# Tuning a nanobody against a Nudix hydrolase

The target is a Nudix hydrolase domain-containing protein from Rhizobiaceae.

Target sequence: MSEQFSLLCEMLPQNSARSTTCVQQAGAICFRTSADSLPEVLLVTSRRNGRWGIPKGRIEAGETARAAAAREAMEEAGVRGRVSSDAIGSFVYTKDSIDLSYHLNVHLLEVEEILADFPERQSRRLQWTPLEAAVQEVSEPKLRELLLLLAAENGLCVGFELQAR

Starting nanobody, numbered sequentially along the chain: QVQLQESGGGLVQAGGSLRLSCAASGSGVRLLDAGWYRQAPGKLRELVAAISIGGSTDYADSVKGRFTISRDNAKNTVYLQMNSLKAEDTAVYYCNALLSRSGVSFHYWGQGTQVTVSS

Folding the sequences together gives this model.
């Protein structure tokens, strides 16, 4: 079996009577560490409603989810760094229409560079937030669940180190 | 609360057998896909065997015919039966499981269990 155990849209509930489109997205939990505390994560506001989340967007043709997560982190939050080889988790959500679902693949990104200028600087607010606090501040329940899992001292943290190397 | 517990490693003579277990636990946790990886000193981690939620399996060429991956969904557990063990099978074996809870799918890695095959 290859390194890819993708759980793309084949796990989604399918409504065969409708043309349900599942948009493939990637996003990044961008983090930094300090010597004596739990990591902080970088939250960004949604352009549409100003609520806190992570950088994310559509995976483009010919682009991997990992590459898309890195690109969105740079475009929306002005950061670059080391990106986990595989997604640490994923979920499906809906926004404004029951006809359009988004399958978000989430990678970890260890921030190595913060850019002063980046494409969406003027339209996004950014906030460095301790991981435990980020669980409370993000608006999407499934992202909250993933951050909660990440905040626990368990296999996600250990698995990421092994996976990222 | 969410845990992924490996067991079954140890010291065994060449030609012997071991069975590794990887059990997922936690309220509302469901085991989806899973696999076993191994890493010997000085080498890269390699996939050994994988099993999908639907039961499809895949094996590294070096273990085909000797190792069998299986699952028990009632116990949220994946097994690796290792037969006809060779010195080159010596490594730390890691479970990687794709789990779900509350509509979120996520990967967990185990801490690793040492398998040592002596001649």
């Amino acid at each position: 079996m290859s390194e890819q155990f993708s759980l793309l849209c084949e796990m989604l509930p399918q409504n065969s009577a409708r043309s349900t489109t599942c948009v493939q997205q990637a996003g990044a939990i961008c983090f930094r560490t300090s010597a004596d505390s739990l990591p902080e994560v970088l939250l960004v506001t949604s352009r549409r409603n100003g609520r806190w989340g992570i950088p994310k967007g559509r995976i483009e043709a010919g682009e991997t989810a990992r590459a898309a997560a890195a690109r969105e982190a740079m475009e929306e939050a002005g950061v670059r760094g080391r990106v986990s080889s595989d997604a640490i988790g994923s979920f499906v959500y809906t926004k404004d229409s029951i006809d359009l679902s988004y399958h978000l693949n989430v990678h970890l990104l260890e921030v190595e560079e913060i850019l002063a200028d980046f494409p969406e600087r003027q339209s996004r607010r950014l906030q460095w937030t301790p991981l435990e606090a980020a669980v409370q501040e993000v608006s999407e329940p499934k992202l909250r669940e993933l951050l909660l899992l990440l905040a626990a001292e368990n296999g996600l943290c250990v698995g990421f180190e092994l996976q990222a190397r | 609360q969410v845990q992924l517990q490996e067991s079954g490693g140890g010291l065994v003579q060449a030609g012997g057998s071991l069975r590794l277990s990887c059990a997922a636990s936690g309220s509302g946790v469901r085991l989806l896909d899973a696999g076993w990886y191994r890493q010997a000193p000085g080498k890269l981690r390699e996939l050994v065997a994988a099993i999908s939620i639907g039961g499809s399996t895949d094996y590294a060429d070096s273990v085909k015919g000797r190792f069998t991956i299986s699952r028990d969904n009632a116990k949220n557990t994946v097994y690796l039966q290792m037969n006809s063990l060779k010195a080159e099978d010596t490594a730390v074996y890691y479970c990687n499981a794709l789990l779900s809870r509350s509509g979120v799918s996520f990967h967990y890695w185990g801490q690793g269990t040492q398998v040592t095959v002596s001649s």

All structures and outcomes here are a model's predictions, unverified by experiment.

## 1. Ser102 and Ser105

The starting nanobody is our first template. This mutant puts asparagine in place of Ser102 and proline in place of Ser105, both in CDR3. Ser102 grazes target Lys142 and Glu145, while Ser105 hydrogen-bonds backbone to backbone with target Ser90.

Against the template, the pair likely loses heavily on binding, and no reliable pose emerges. Proline lacks a backbone NH, so it may disrupt the pairing with Ser90.

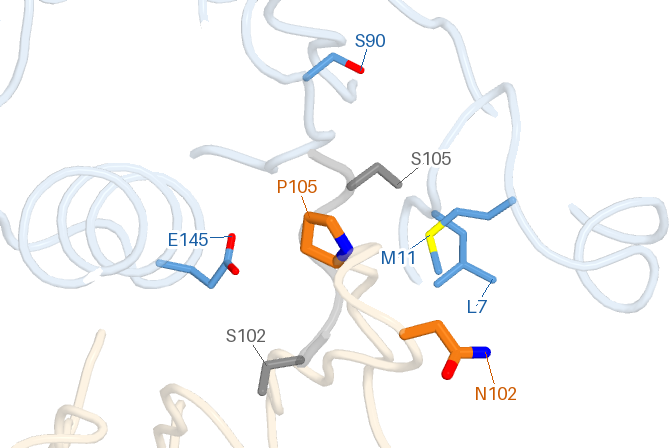
Proline at 105 and asparagine at 102 near target Ser90 and Glu145, with old side chains gray, new ones orange and target residues blue. Dashes in these pictures mark polar contacts in a single prediction; the description keeps to bonds found in a majority of the models.

## 2. Ala50, Asp58 and Ser102

Threonine goes in place of both Ala50 and Ser102, and phenylalanine in place of Asp58. Only Ser102 reaches the target, and only lightly.

These swaps are expected to lower affinity sharply. The model cannot place the mutant with confidence, leaving the cause unclear.

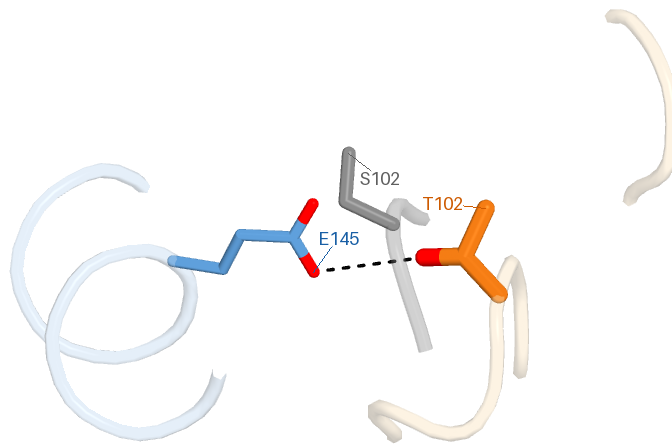
Threonine at 102, with target Glu145.

## 3. Leu98, Ser102 and Gly103

Here isoleucine stands in place of Leu98, proline in place of Ser102 and alanine in place of Gly103. Leu98 has no stable contact, while the other two skim the target around Lys142.

The mutant is predicted to bind much worse, and its pose is uncertain. Adding proline and removing glycine may restrict a turn the loop needs.

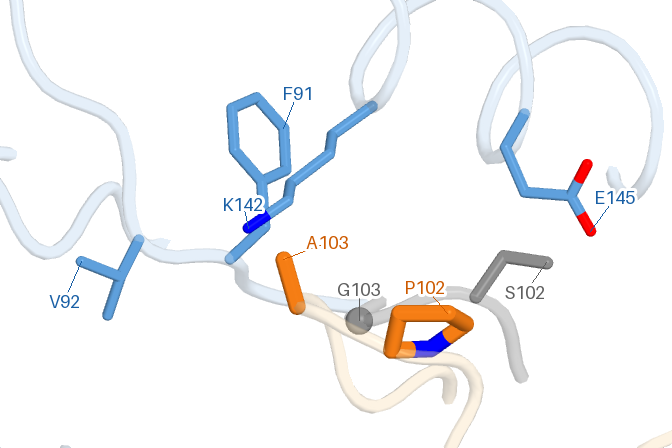
Alanine at 103 and proline at 102, overlaid on the template's pose, with target Phe91, Lys142 and Glu145.

## 4. Arg101, His107 and Tyr108

Glycine goes in place of Arg101 and His107, and aspartate in place of Tyr108. His107 rests against target Ile88 and bonds to its backbone. Arg101 and Tyr108 brush target Glu145 and Leu149, respectively.

This mutant likely loses to the template on binding. No dependable pose appears, perhaps because two glycines leave the loop too flexible.

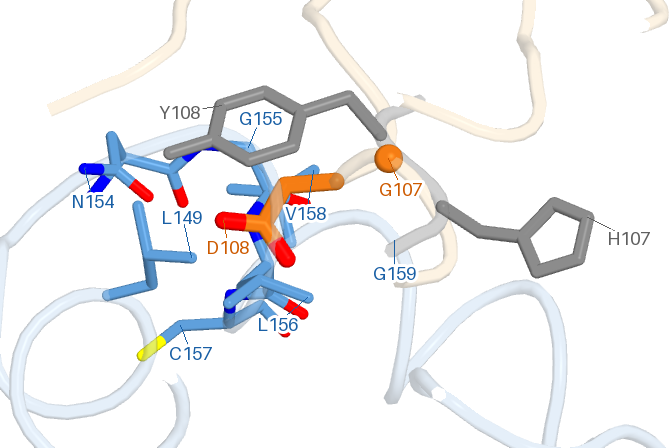
Glycine at 107 and aspartate at 108, overlaid on the template's pose, with target Leu149 and Asn154.

## 5. Ala50, Gly103 and Phe106

The swaps are proline in place of Ala50, aspartate in place of Gly103 and tryptophan in place of Phe106. Only Phe106 makes substantial contact, lying against the target's helical Leu146 and Leu149.

Affinity is expected to fall steeply, and the pose is unresolved. The larger ring may crowd the leucines, or proline may distort the nanobody's fold.

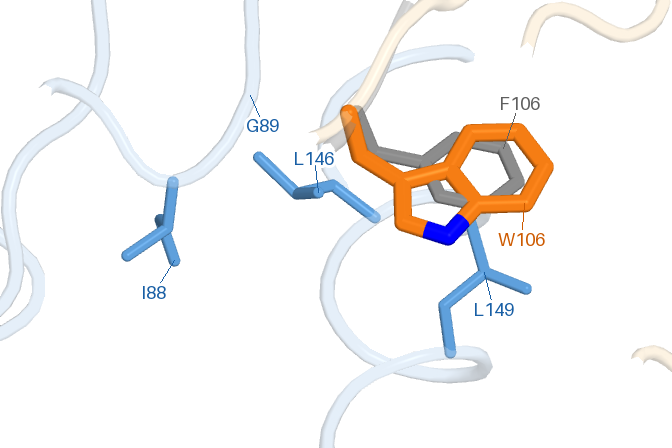
Tryptophan at 106, with target Ile88, Leu146 and Leu149.

## 6. Leu98 and His107

This mutant has lysine in place of Leu98, which lacks a steady partner, and proline in place of His107, the partner of target Ile88.

It is predicted to bind about as well as the template, which stays. Lys98 and Ser105 hydrogen-bond to target Gln4, and binder Leu32 touches it too. Pro107 gives up the backbone bond but still leans on Ile88, so gains and losses may cancel.

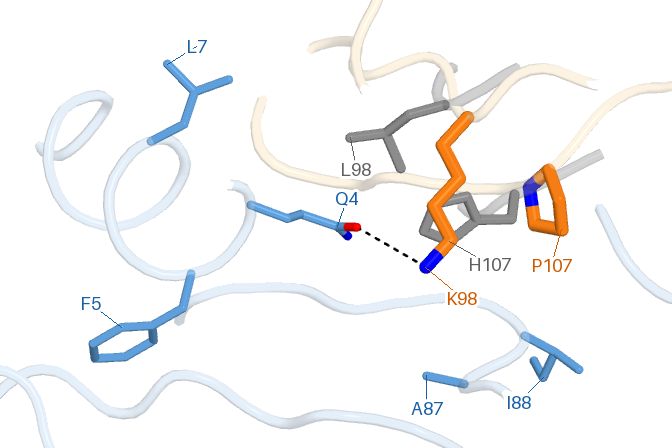
Proline at 107 and lysine at 98, with target Gln4 and Ile88.

## 7. Arg101 and Ser102

Histidine goes in place of Arg101 and tryptophan in place of Ser102. Both original residues just reach target Glu145.

The pair likely loses on binding by a wide margin, with no trustworthy pose. Less positive charge and more bulk may both be unwelcome beside that glutamate.

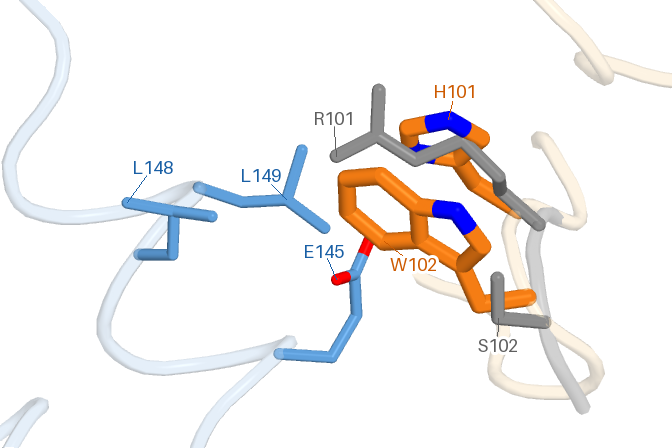
Tryptophan at 102 and histidine at 101, overlaid on the template's pose, with target Glu145 and Leu149.

## 8. Asp58, Leu98 and Tyr108

Now come tryptophan in place of Asp58, lysine in place of Leu98 and glutamate in place of Tyr108. Only Tyr108 meets the target, grazing Leu149.

The swaps are expected to lower affinity greatly, and the pose is unsettled. Since mutant 6 tolerates Lys98, suspicion falls on the other two.

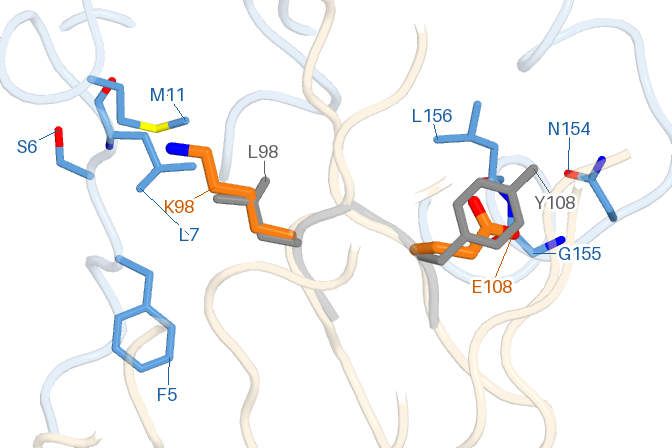
Glutamate at 108 and lysine at 98, overlaid on the template's pose, with target Phe5 and Asn154.

## 9. Leu98 and Ser105

Lysine in place of Leu98 returns, with glutamate in place of Ser105, the backbone partner of target Ser90.

This mutant is predicted to bind better and becomes the template. In a shifted pose, Lys98 lies against target Phe5. Glu105 keeps the backbone bond, hydrogen-bonds to target Ser6, and touches both Ser6 and Leu8. The longer side chains may help by reaching the target's N-terminal stretch, though neither swap is tested alone.

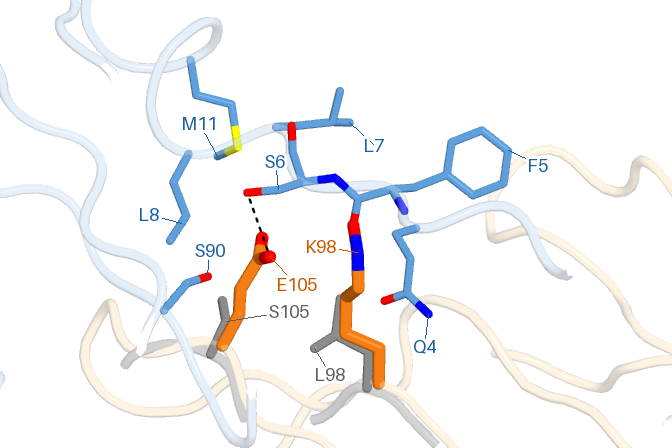
Glutamate at 105 and lysine at 98, with target Phe5, Ser6, Leu8 and Ser90.

## 10. Asp33, Ser52 and Arg101

Methionine goes in place of Asp33, valine in place of Ser52 and isoleucine in place of Arg101. In the new template, Asp33 (CDR1) and Ser52 (CDR2) touch target Phe5, and Arg101 forms a salt bridge with target Glu145.

Against the template, this trio likely loses badly on binding. No clear pose emerges, but isoleucine cannot form that bridge, which may contribute.

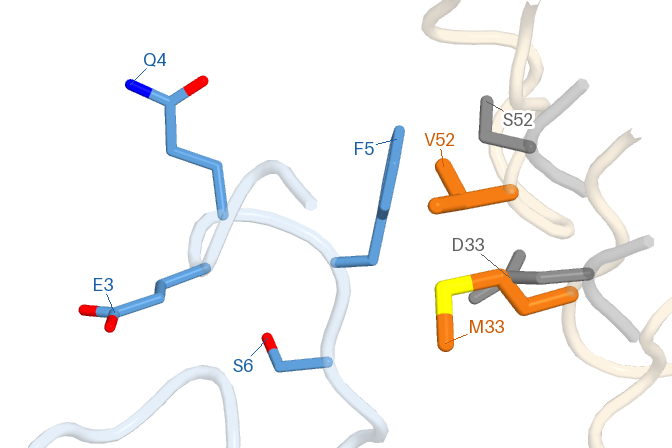
Methionine at 33 and valine at 52, with target Gln4 and Phe5.

## 11. Ser102, His107 and Tyr108

This mutant carries asparagine in place of Ser102, proline in place of His107 and phenylalanine in place of Tyr108. Ser102 touches target Glu145, and His107 bonds to the backbone of target Ile88. Tyr108 lies along target Asn154 to Leu156, hydrogen-bonding to Asn154.

The swaps are expected to raise affinity, and all three join the template. The pose adjusts: Asn102 hydrogen-bonds to Glu145, Pro107 rests on Ile88, and Phe108 meets target Glu153. Binder Arg101 and Val104 pick up target Leu149 and Phe91, respectively, while Lys98 leaves target Phe5. Proline may brace the loop while asparagine's amide complements the glutamate, but the credit belongs to the set.

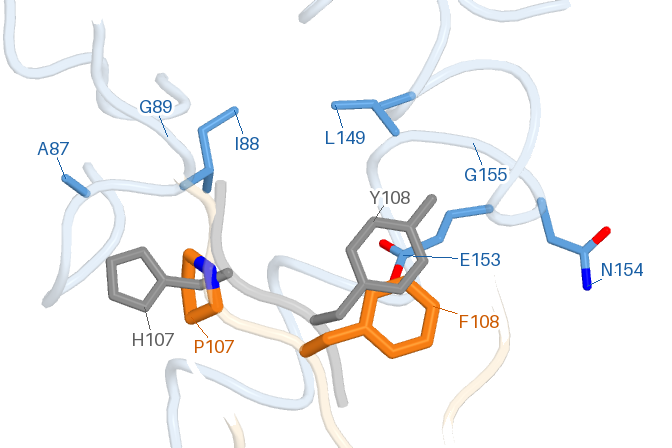
Proline at 107 and phenylalanine at 108, with target Ile88, Leu149 and Glu153.

## 12. Val104 and Pro107

Isoleucine goes in place of Val104, which nestles among target Phe91, Lys142, Glu145 and Leu146. Valine goes in place of Pro107, beside target Ile88.

The mutant is predicted to bind far worse. Ile104 keeps the same neighbors, Val107 trades packing for a backbone bond to Ile88, and Phe108 gains target Leu156. However, the pose moves and Arg101 leaves target Leu149. Extra bulk at 104 or lost rigidity at 107 could be responsible.

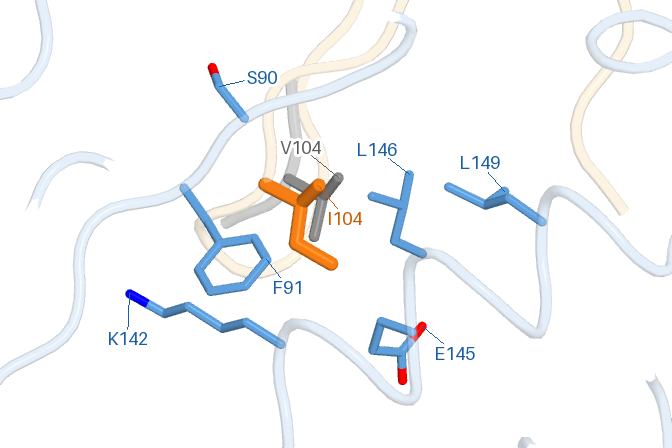
Isoleucine at 104, with target Phe91, Lys142, Glu145 and Leu146.

## 13. Pro107 and Phe108

Arginine goes in place of Pro107 and tyrosine in place of Phe108, which sit against target Ile88 and Glu153, respectively.

The pair likely trails the template on binding by a long way. Tyr108 keeps Glu153, but Arg107 hardly reaches Ile88, and Val104 slips off target Phe91 as the pose shifts. A flexible, charged chain probably suits this hydrophobic spot less than proline does.

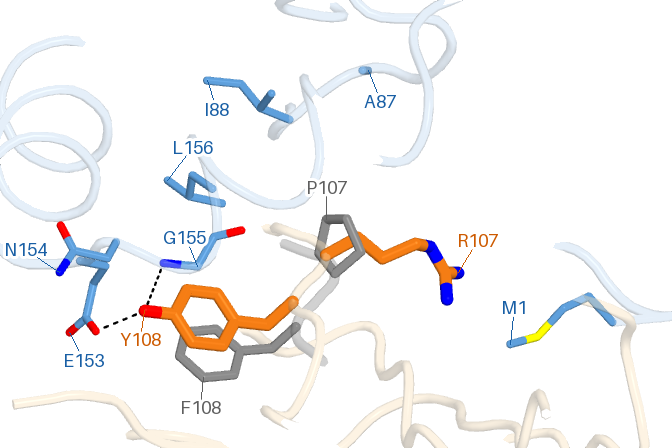
Arginine at 107 and tyrosine at 108, with target Ile88 and Glu153.

## 14. Val104 and Phe108

Here aspartate stands in place of Val104, between target Phe91 and the helix, and tyrosine in place of Phe108, beside target Glu153.

Affinity is expected to drop. In a different pose, Asp104 forms a salt bridge with target Lys142 and bonds to the backbone of target Val92. It keeps Phe91 but loses target Glu145 and Leu146. The new bonds may not repay the cost of burying a charge.

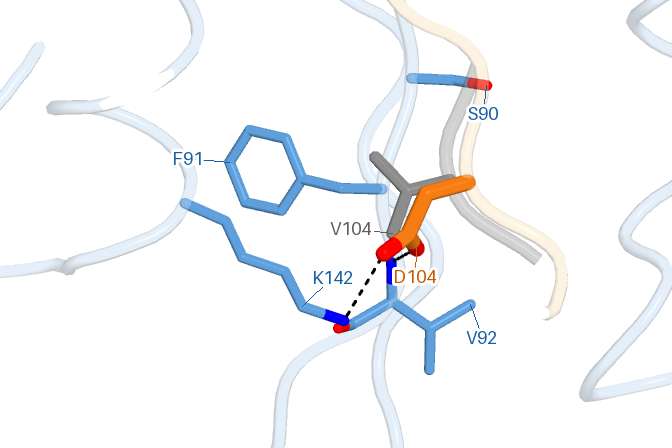
Aspartate at 104, with the template overlaid on the new pose, near target Phe91, Val92 and Lys142.

## 15. Leu32, Ile53 and Arg101

The swaps are isoleucine in place of Leu32, valine in place of Ile53 and asparagine in place of Arg101. Only Arg101 has steady partners, target Glu145 and Leu149.

Predicted binding is much worse. Asn101 merely grazes Glu145, and the shifted Val104 loses target Phe91. Val53 brushes target Leu7 and Glu105 bonds to target Ser6, but the missing salt bridge and packing probably outweigh these gains.

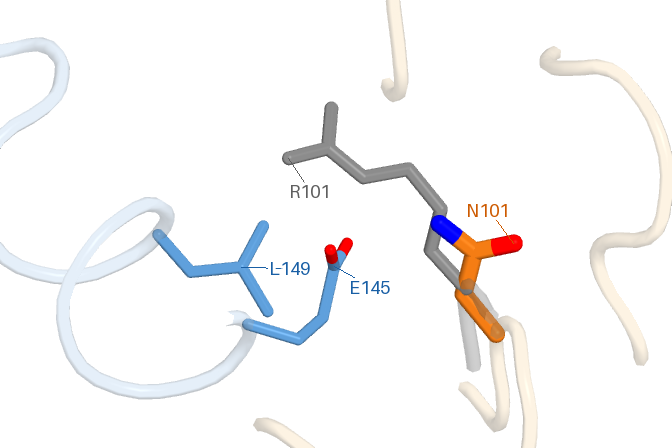
Asparagine at 101, with target Glu145 and Leu149.

## 16. Gly103, Glu105 and Pro107

Glutamate goes in place of Gly103, aspartate in place of Glu105 and arginine in place of Pro107. Gly103 skims target Ser90, Phe91 and Lys142, Glu105 pairs with Ser90, and Pro107 touches target Ile88.

Against the template, this mutant likely loses on binding. The pose shifts, Glu103 forms a salt bridge with Lys142, Asp105 and Arg107 bond to the backbones of Ser90 and Ile88, and binder Val2 meets target Leu149. These contacts do not explain the loss.

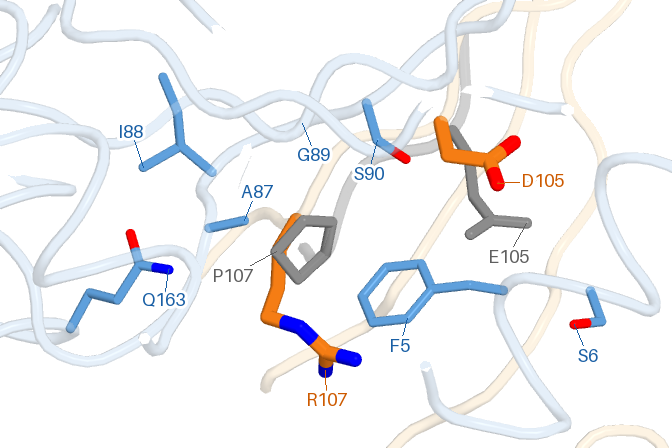
Arginine at 107 and aspartate at 105, with target Ser6, Ile88 and Ser90.

## What this target wants

The best design is mutant 11, carrying Lys98, Asn102, Glu105, Pro107 and Phe108. It is predicted to bind far better than the start, with moderate confidence in its interface.

Final sequence: QVQLQESGGGLVQAGGSLRLSCAASGSGVRLLDAGWYRQAPGKLRELVAAISIGGSTDYADSVKGRFTISRDNAKNTVYLQMNSLKAEDTAVYYCNAKLSRNGVEFPFWGQGTQVTVSS

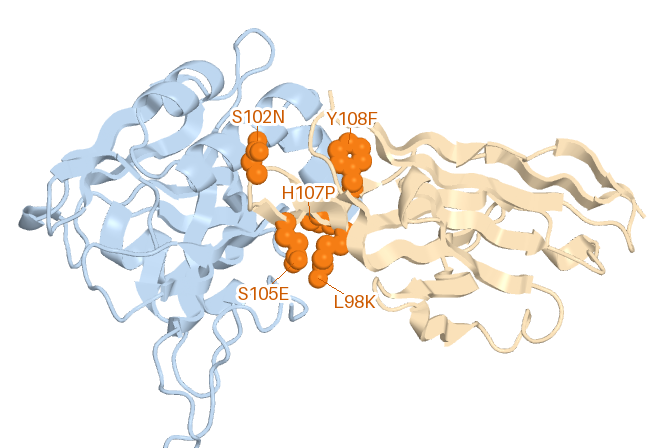
The final complex, with the target pale blue, the nanobody pale orange and side chains changed from the start as orange spheres.

The predictions favor a CDR3 that spans the target's strand at Ile88 to Phe91 and its helix at Lys142 to Glu153. Along the strand, they favor Glu105, whose backbone pairs with target Ser90, and compact Pro107 against target Ile88. On the helix, they favor positive Arg101 and hydrogen-bonding Asn102 at target Glu145, plus aromatic Phe106 and Phe108 against target Leu149 and Glu153. Small, hydrophobic Val104 touches both strand and helix, and framework Trp109 covers target Leu162.

Because every mutant combines swaps, the warnings are tentative. The predictions disfavor replacing the binder's Arg101 or Gly103, enlarging or charging Val104, and placing proline at 105, arginine at 107 or an acid at 108. An added salt bridge or hydrogen bond does not guarantee better predicted binding.